Designing a nanobody against a Corynebacterium metallo-endopeptidase

A tryptophan sits on one of the target's helices, flanked by arginines on one side and a patch of leucines on the other. The target is an ImmA/IrrE family metallo-endopeptidase from Corynebacterium, and the binder is a nanobody. Every structure and effect reported here comes from computational prediction, with nothing measured.

The target sequence: MAIVTVPDLESLADDLGILVSDHDGGAEVGRWYPTRRVITIRRGLHPVERLCTLAHELGHAAHGHIPGIGGWFGSRQESEADRWAARLLISPTEYATAEAMYGPNIGALAAELGVTTDIIKTWKSLYARGHIAVQ

The starting nanobody: QVQLQESGGGLVQAGGSLRLSCAASGYTLGDFPVGWYRQAPGKEREFVAAIQTDGDTSYADSVKGRFTISRDNAKNTVYLQMNSLKPEDTAVYYCAALSREGKPRFYWGQGTQVTVSS

Predicted complex (target, then binder):
């Protein structure tokens, strides 16, 4: 099974009627604009960061999240987007194969699976809680 | 070939209820996230509700508390229970499923019309 790429995620965005573009500067690496149906990614991100950021923003779109909600609701939205991104970027088969070959080290798995270490941590948390099954 | 079929739409008076169904052939709905989207005339398709593989659900703010998404794995079907319907809920409702068997891809149904009269 091939590793997920930015073009793969751009195709998903297109299926949802979402334009993917770039923005310059600012603290936010990605932004979701529900009214315009646009995702923007900060220019100059490392390729792996761009991939994971786009997956995260697609998670907001897939959940119908409204940006700018702070506090507890904002934290829930970020957690939901993170879990969605992890499930999207790593299949159980891909994880099992990588772990069998390279062991359970988070850094090695992130490098092999082409994602950030935060994505690996999220994925492992879903597995530990019984929300992902490895066959 | 993956196919999704929506059903259960129709005409209903405001305050009423409808139950939409999304049945799949060619794959198992319980293995993938499933969502409901809707599109009113002259408007863009908008998110309504989703159910994830682990059972987590999410809803658009405009339907929260009135709509419930659920899954029956034995029937390979996802449902959208719509209560306290308003004229603003009038739209074609689409079921969408995310597949991760290969590269990630959405599959869409053909849609079912829901019309809420005032």
């Amino acid at each position: 099974m091939a590793i997920v790429t930015v073009p793969d995620l751009e195709s998903l965005a297109d299926d949802l009627g979402i334009l993917v573009s770039d923005h310059d500067g600012g603290a936010e690496v990605g932004r979701w604009y529900p009214t315009r149906r646009v995702i923007t990614i900060r220019r100059g991100l490392h390729p792996v960061e761009r991939l994971c950021t786009l997956a995260h923003e697609l998670g907001h779109a897939a959940h119908g999240h409204i940006p700018g909600i702070g506090g507890w609701f904002g934290s829930r939205q970020e957690s939901e987007a993170d879990r969605w991104a992890a499930r999207l970027l790593i299949s159980p088969t891909e994880y099992a194969t990588a772990e069998a070959m390279y062991g359970p080290n988070i850094g090695a798995l992130a490098a092999e699976l082409g994602v950030t270490t935060d994505i690996i941590k999220t994925w492992k948390s879903l597995y530990a809680r019984g929300h992902i099954a490895v066959q | 070939q993956v196919q999704l079929q929506e059903s259960g739409g129709g005409l209903v008076q405001a305050g009423g209820s409808l139950r939409l169904s999304c049945a799949a052939s060619g794959y198992t709905l319980g293995d993938f996230p499933v969502g409901w989207y809707r599109q009113a005339p002259g408007k863009e398709r908008e998110f309504v509700a989703a159910i994830q593989t682990d059972g987590d659900t999410s809803y658009a703010d405009s339907v929260k508390g009135r709509f419930t998404i659920s899954r029956d794995n034995a029937k390979n079907t996802v449902y959208l229970q719509m209560n306290s319907l308003k004229p603003e809920d009038t739209a074609v409702y689409y079921c969408a499923a995310l597949s991760r068997e290969g590269k990630p891809r959405f599959y869409w149904g053909q849609g079912t019309q829901v019309t809420v009269s005032s």

Numbering runs sequentially along each chain, with no antibody scheme. The nanobody's CDR3 loop lies across the target's Leu12, Leu16, Trp84 and Leu88, while CDR2 faces its His63, Arg83 and Arg87. Each design mutates the incumbent, the best design so far, which begins as the starting nanobody.

The first design puts tyrosine in place of Asp56, a CDR2 residue that forms a salt bridge with the target's Arg83, and asparagine in place of Leu98, a CDR3 residue resting on the target's Leu12, Trp84 and Leu88. In silico, affinity declines sharply. No reliable pose emerges. Losing a charge pair and putting a polar amide on a greasy surface could each be responsible.

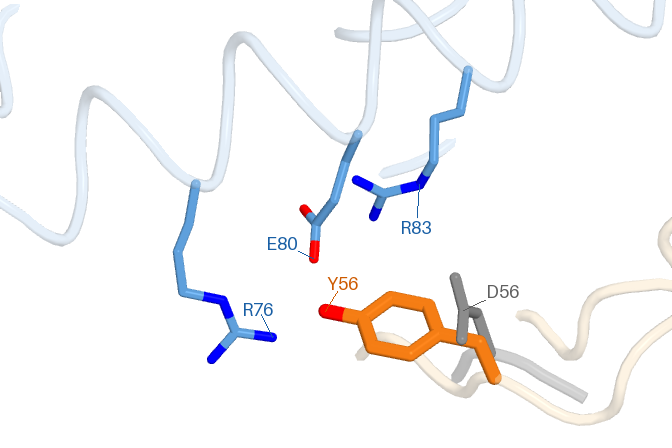
Tyrosine in place of Asp56, overlaid on the earlier pose near the target's Arg76, Glu80 and Arg83, with the old side chain gray, the new one orange and target residues blue. Throughout, dashed lines are the polar contacts of just the one model drawn; only those that persist from model to model count as bonds in the text.

Next come methionine in place of Ala50, which grazes the target's Ala62 from CDR2, and phenylalanine in place of Glu101, a CDR3 residue with no lasting contact. The pair presumably leaves binding on par with the incumbent, which stays. Met50 reaches the target's Trp84 and Phe101 finds no partner, so added contact does not necessarily pay.

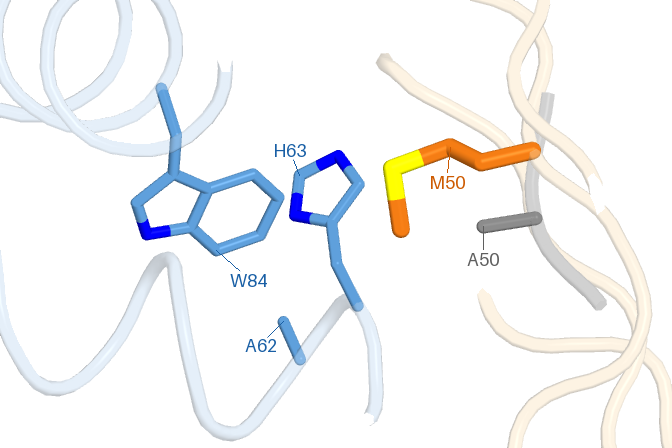
Methionine in place of Ala50, with the target's Ala62, His63 and Trp84.

Another design has tyrosine in place of Leu98, on the target's leucine and tryptophan patch, and tryptophan in place of Arg105, a CDR3 residue that skims the target's Leu12. Predicted binding comes out far weaker. The complex cannot be placed with confidence, perhaps because there is too little room for these rings.

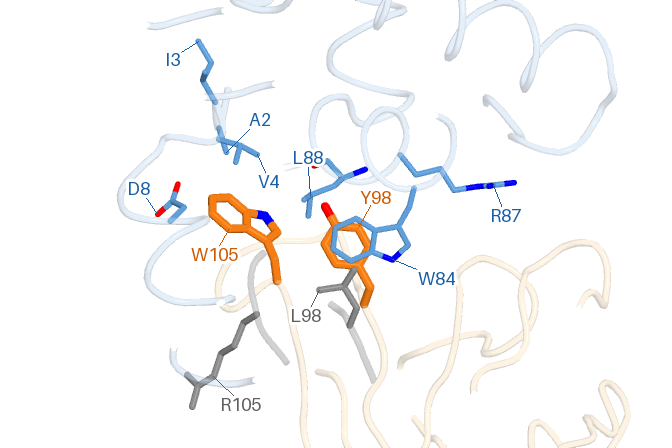
Tyrosine in place of Leu98 and tryptophan in place of Arg105, with target residues including Asp8, Trp84 and Leu88.

The binder's Arg100 hydrogen-bonds to the backbone of the target's Leu88 and pairs with its Glu94, while nearby Phe106 covers the target's Leu12, Asp15 and Leu16. This design has methionine in place of Arg100 and isoleucine in place of Phe106. All told, it is expected to bind more weakly. Ile106 keeps the same partners, but Met100 merely leans on Leu88, which makes the lost polar bonds a plausible cause.

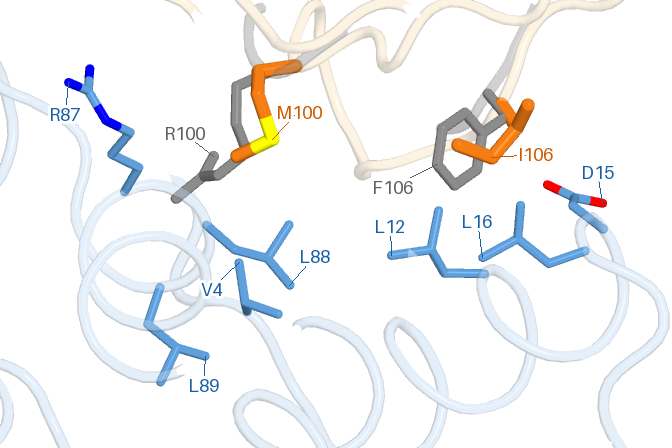
Methionine in place of Arg100 and isoleucine in place of Phe106, with target residues including Leu12, Leu16 and Leu88.

Now alanine goes in place of Gln52, which brushes the target's His63 and Trp84 from CDR2, and isoleucine in place of Pro104, which nestles against the target's Val4, Asp8, Leu12 and Leu88 from CDR3. Computed affinity declines. Ala52 hardly reaches His63, and Ile104 keeps the hydrophobic partners but loses Asp8. Proline's ring may help shape the loop, though either mutation could carry the cost.

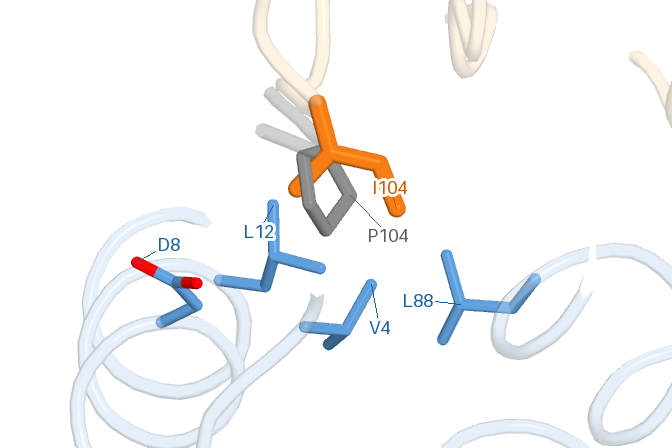
Isoleucine in place of Pro104, with the target's Val4, Asp8, Leu12 and Leu88.

The following design tries tyrosine in place of Arg105, at the fringe of the target's Leu12, and valine in place of Phe106, over its Leu12, Asp15 and Leu16. As a binder it is presumably on par with the incumbent, which remains. Tyr105 stays peripheral, and Val106 still meets both leucines. An aromatic ring at 106 appears dispensable, at least in this pairing.

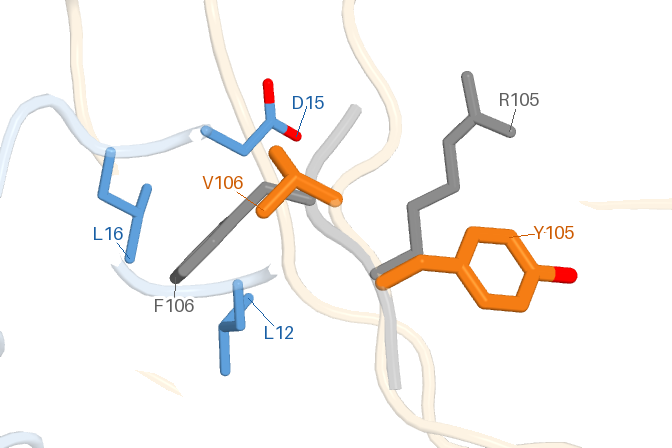
Valine in place of Phe106 and tyrosine in place of Arg105, with the target's Leu12, Asp15 and Leu16.

Serine in place of Asp56, the partner of the target's Arg83, is then combined with isoleucine in place of Pro104, beside the target's Val4 and Leu88. Modelled binding comes out much weaker, with no dependable pose. The fall exceeds that of the earlier Ile104 design, hinting that the acid at 56 matters, although that design also had a different second mutation.

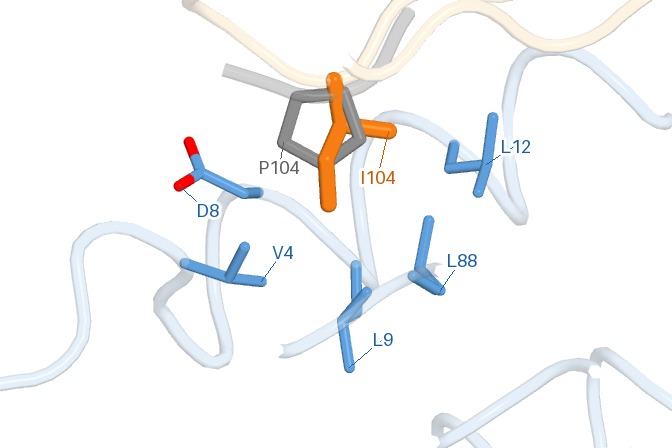
Isoleucine in place of Pro104, with the target's Val4, Asp8, Leu9, Leu12 and Leu88.

Next are leucine in place of Phe32, a CDR1 residue with no stable target contact, and tyrosine in place of Gln52, which only brushes the target's His63 and Trp84. This variant is predicted to bind more strongly and becomes the incumbent, so both mutations carry forward. Tyr52 hydrogen-bonds to the target's His63 and lies against its Arg87, while Leu32 stays out of contact. The binder's Ser58 also gains a hydrogen bond to the target's Glu80. Tyrosine seems well suited to bridging this gap, with a ring for packing and a hydroxyl for bonding, but its effect is not isolated from that of Leu32.

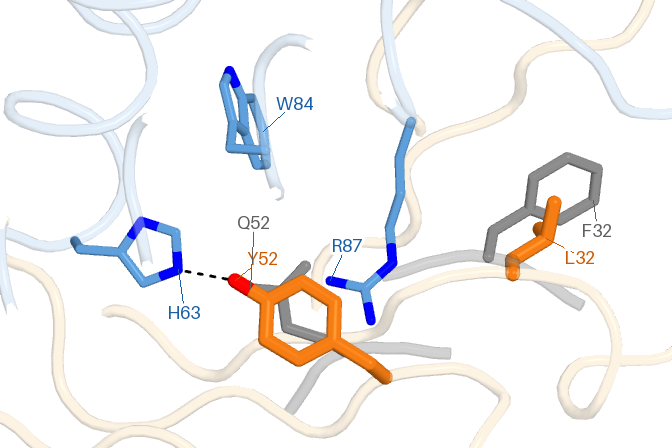
Tyrosine in place of Gln52 and leucine in place of Phe32, with the target's His63, Trp84 and Arg87.

In this incumbent, Asp54 of CDR2 forms a salt bridge with the target's Arg87 and a hydrogen bond with its His131. The next design has asparagine in place of Asp54 and tryptophan in place of Tyr52, the partner of His63 and Arg87. In silico, affinity declines. Trp52 keeps the hydrogen bond and spreads onto the target's Glu80, Arg83 and Trp84, while Asn54 only rests on His131. The broader contact apparently cannot offset the lost charge, or the larger ring carries a cost of its own.

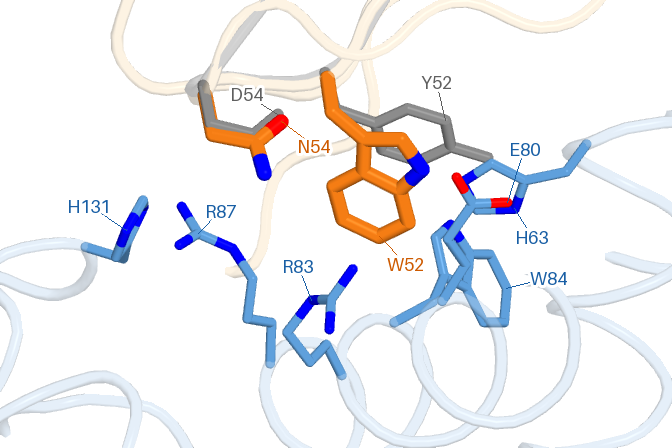
Tryptophan in place of Tyr52 and asparagine in place of Asp54, with the old binder overlaid on the new pose near the target's His63, Trp84, Arg87 and His131.

Glutamate in place of Asp54, by the target's Arg87 and His131, comes with lysine in place of Arg100, by its Leu88 and Glu94. Binding is presumably on par with the incumbent, and neither mutation is kept. Lys100 reproduces arginine's backbone hydrogen bond and salt bridge. Glu54 makes no persistent contact, so the bonds at 54 seem expendable here.

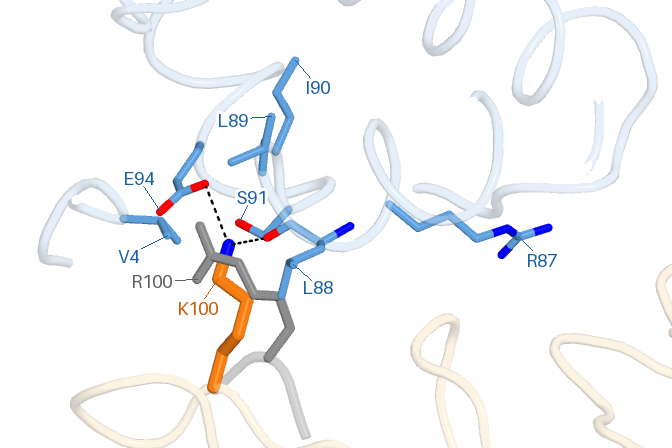
Lysine in place of Arg100, with target residues including Leu88 and Glu94.

Then glycine goes in place of Tyr52 and serine in place of Asp54, altering the CDR2 residues that meet the target's His63, Arg87 and His131. Predicted binding comes out far weaker. Gly52 scarcely touches the target, Ser54 bonds to the target's Arg83 instead, and the binder's Ser58 loses its hydrogen bond to Glu80. Removing both the ring and the charge probably leaves this loop poorly seated.

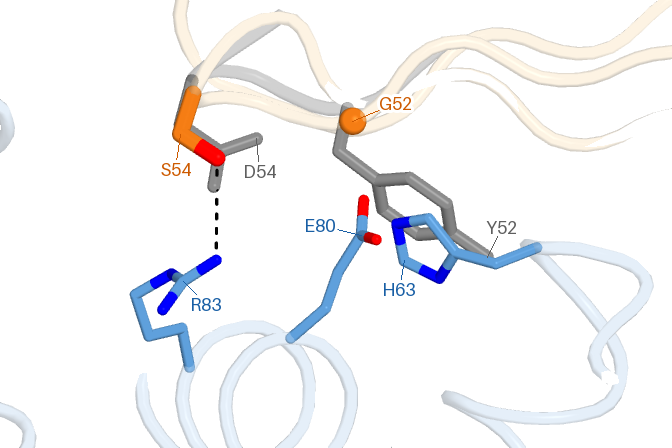
Glycine in place of Tyr52 and serine in place of Asp54, with the old binder overlaid on the new pose near the target's His63, Glu80 and Arg83.

Another design puts glycine in place of Asp56, which pairs with the target's Arg83, and leucine in place of Phe106, which now touches the target's Trp84 as well as Leu12, Asp15 and Leu16. It is expected to bind more weakly. Gly56 falls out of contact, and Leu106 holds only the leucines. Since valine at 106 was tolerated earlier, the missing acid is the likelier cause.

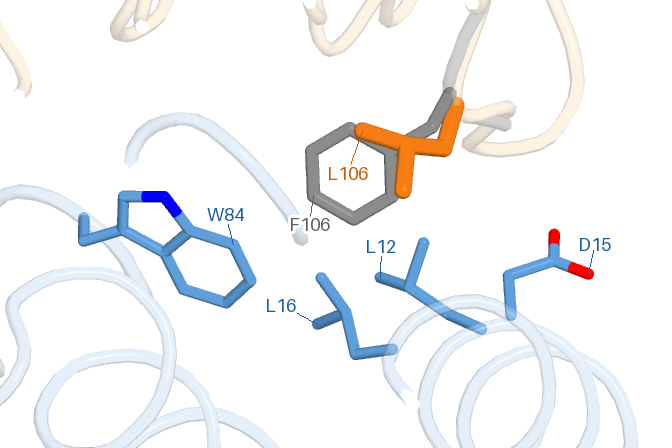
Leucine in place of Phe106, with the target's Leu12, Asp15, Leu16 and Trp84.

Phenylalanine in place of Leu98, which rests on the target's Trp84 and Leu88, is paired with arginine in place of Phe106, over the target's Leu12 and Leu16. Computed affinity drops steeply, and the pose is uncertain. A charge over leucines is likely unwelcome, and position 98 may need leucine's particular shape as well as its greasiness.

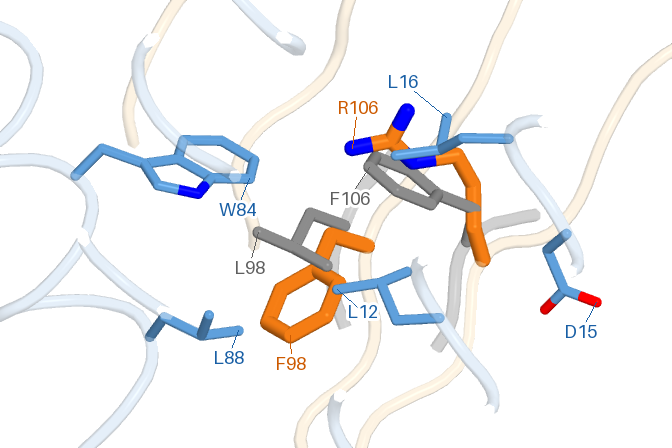
Phenylalanine in place of Leu98 and arginine in place of Phe106, with the target's Leu12, Asp15, Leu16, Trp84 and Leu88.

The next combination is glycine in place of Tyr52, against the target's His63 and Arg87, and isoleucine in place of Pro104, against its Val4, Asp8, Leu12 and Leu88. This presumably makes a far inferior binder. No trustworthy pose results. Both mutations have appeared in losing designs, and together they may loosen CDR2 and CDR3 at once.

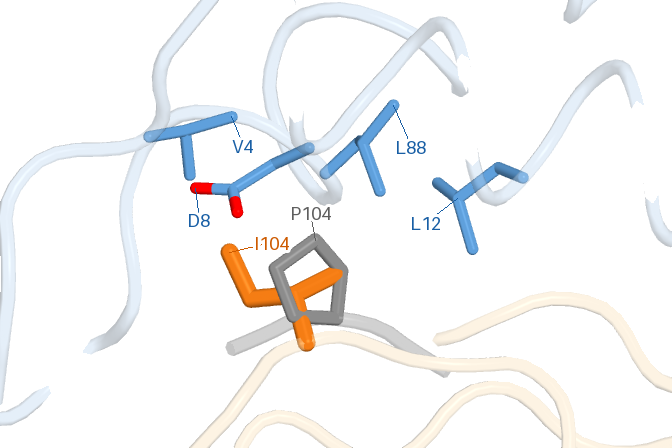
Isoleucine in place of Pro104, beside the target's Val4, Asp8, Leu12 and Leu88.

Alanine in place of Ser58 removes the hydroxyl that bonds to the target's Glu80, and threonine in place of Arg100 shortens the side chain that reaches its Leu88 and Glu94. Modelled binding comes out much weaker, without a credible pose. Threonine probably lacks the reach and charge that lysine preserved, though the serine's loss may contribute.

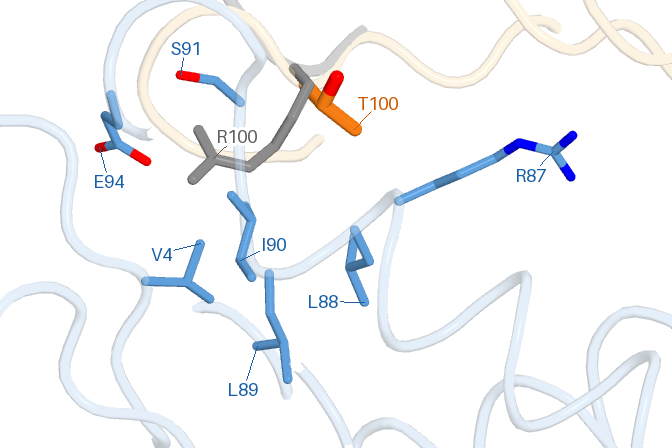
Threonine in place of Arg100, with target residues including Leu88, Leu89 and Glu94.

Now glutamate goes in place of Asp54, the partner of the target's Arg87 and His131, and leucine in place of Pro104, by its Val4, Asp8, Leu12 and Leu88. The variant is predicted to bind about as well as the incumbent, which stays. Glu54 settles along the target's His131, Ile132 and Ala133, bonding to the backbone of Ala133. Leu104 keeps the hydrophobic partners, perhaps fitting more easily than isoleucine, which branches next to the backbone. The binder's Asp56 and Arg100 lose their salt bridges and Tyr52 its hydrogen bond, so the new contacts may be compensating.

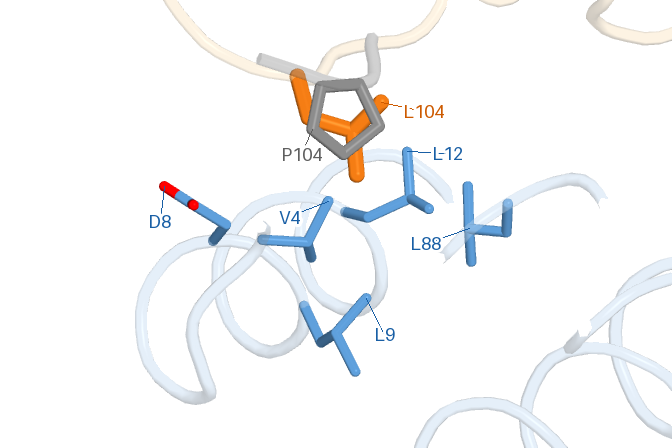
Leucine in place of Pro104, with the target's Val4, Asp8, Leu9, Leu12 and Leu88.

Tryptophan in place of Tyr52, at the target's His63 and Arg87, is then tried with tyrosine in place of Arg100, at its Leu88 and Glu94. In silico, affinity declines sharply, and no convincing pose is found. Tyrosine cannot supply the positive charge at 100, a plausible cause, though Trp52 has also featured in an earlier loss.

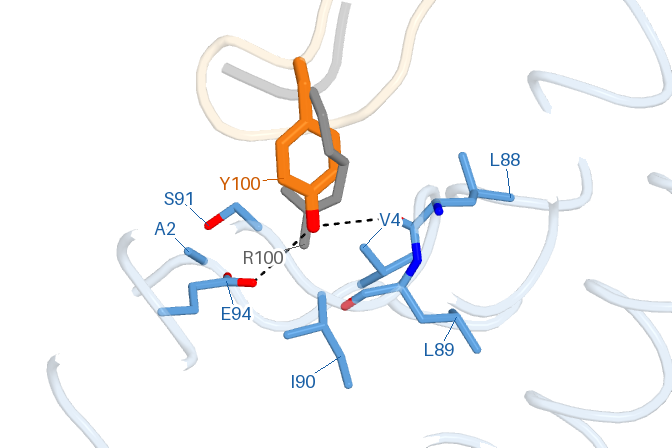
Tyrosine in place of Arg100, with target residues including Val4, Leu88 and Glu94.

Another design has leucine in place of Pro33, a CDR1 residue with no regular target contact, and isoleucine in place of Thr57, which grazes the target's Glu80 from CDR2. It is presumably the superior binder, and it becomes the incumbent. Neither new side chain holds a contact, so direct interactions do not explain the gain. Elsewhere, the binder's Leu32 now meets the target's Arg87, Leu98 regains the target's Leu12, and Arg105 forms a salt bridge with its Asp15. The mutations may act by resettling the loops.

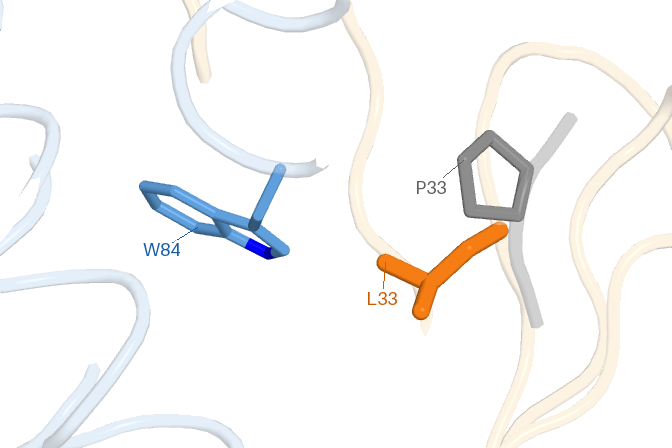
Leucine in place of Pro33, with the target's Trp84.

That design is the best overall, with a confidently modelled interface and predicted binding far stronger than at the start. It carries Leu32, Leu33, Tyr52 and Ile57.

Its sequence: QVQLQESGGGLVQAGGSLRLSCAASGYTLGDLLVGWYRQAPGKEREFVAAIYTDGDISYADSVKGRFTISRDNAKNTVYLQMNSLKPEDTAVYYCAALSREGKPRFYWGQGTQVTVSS

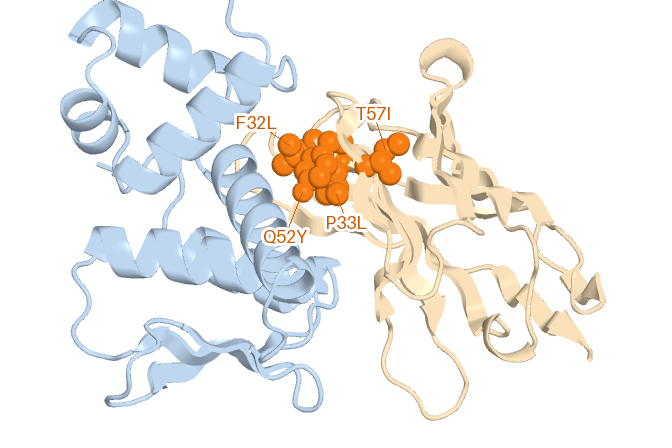
The final complex, with the target pale blue, the binder pale orange and side chains that differ from the start as orange spheres.

The predictions favor a binder that covers the target's hydrophobic patch with CDR3 and complements the charges around it. On the binder, that means leucine at 98 against Trp84 and Leu88, proline or possibly leucine at 104, and a hydrophobic residue at 106 over Leu12 and Leu16. Position 100 does best with arginine or lysine, long enough to reach the target's Leu88 backbone and Glu94. In CDR2, the predictions favor tyrosine at 52 against the target's Arg87, acids at 54 and 56 near its Arg83 and Arg87, and probably serine at 58 for its Glu80. Leu32, Leu33 and Ile57 are worth keeping, though their separate contributions are unknown.

The predictions argue against rings or a polar amide at 98, glycine or tryptophan at 52, isoleucine at 104, arginine at 106, and neutral residues at 54, 56 or 100. Because every mutation came with a partner, the firmest of these lessons are the ones that recur across pairings.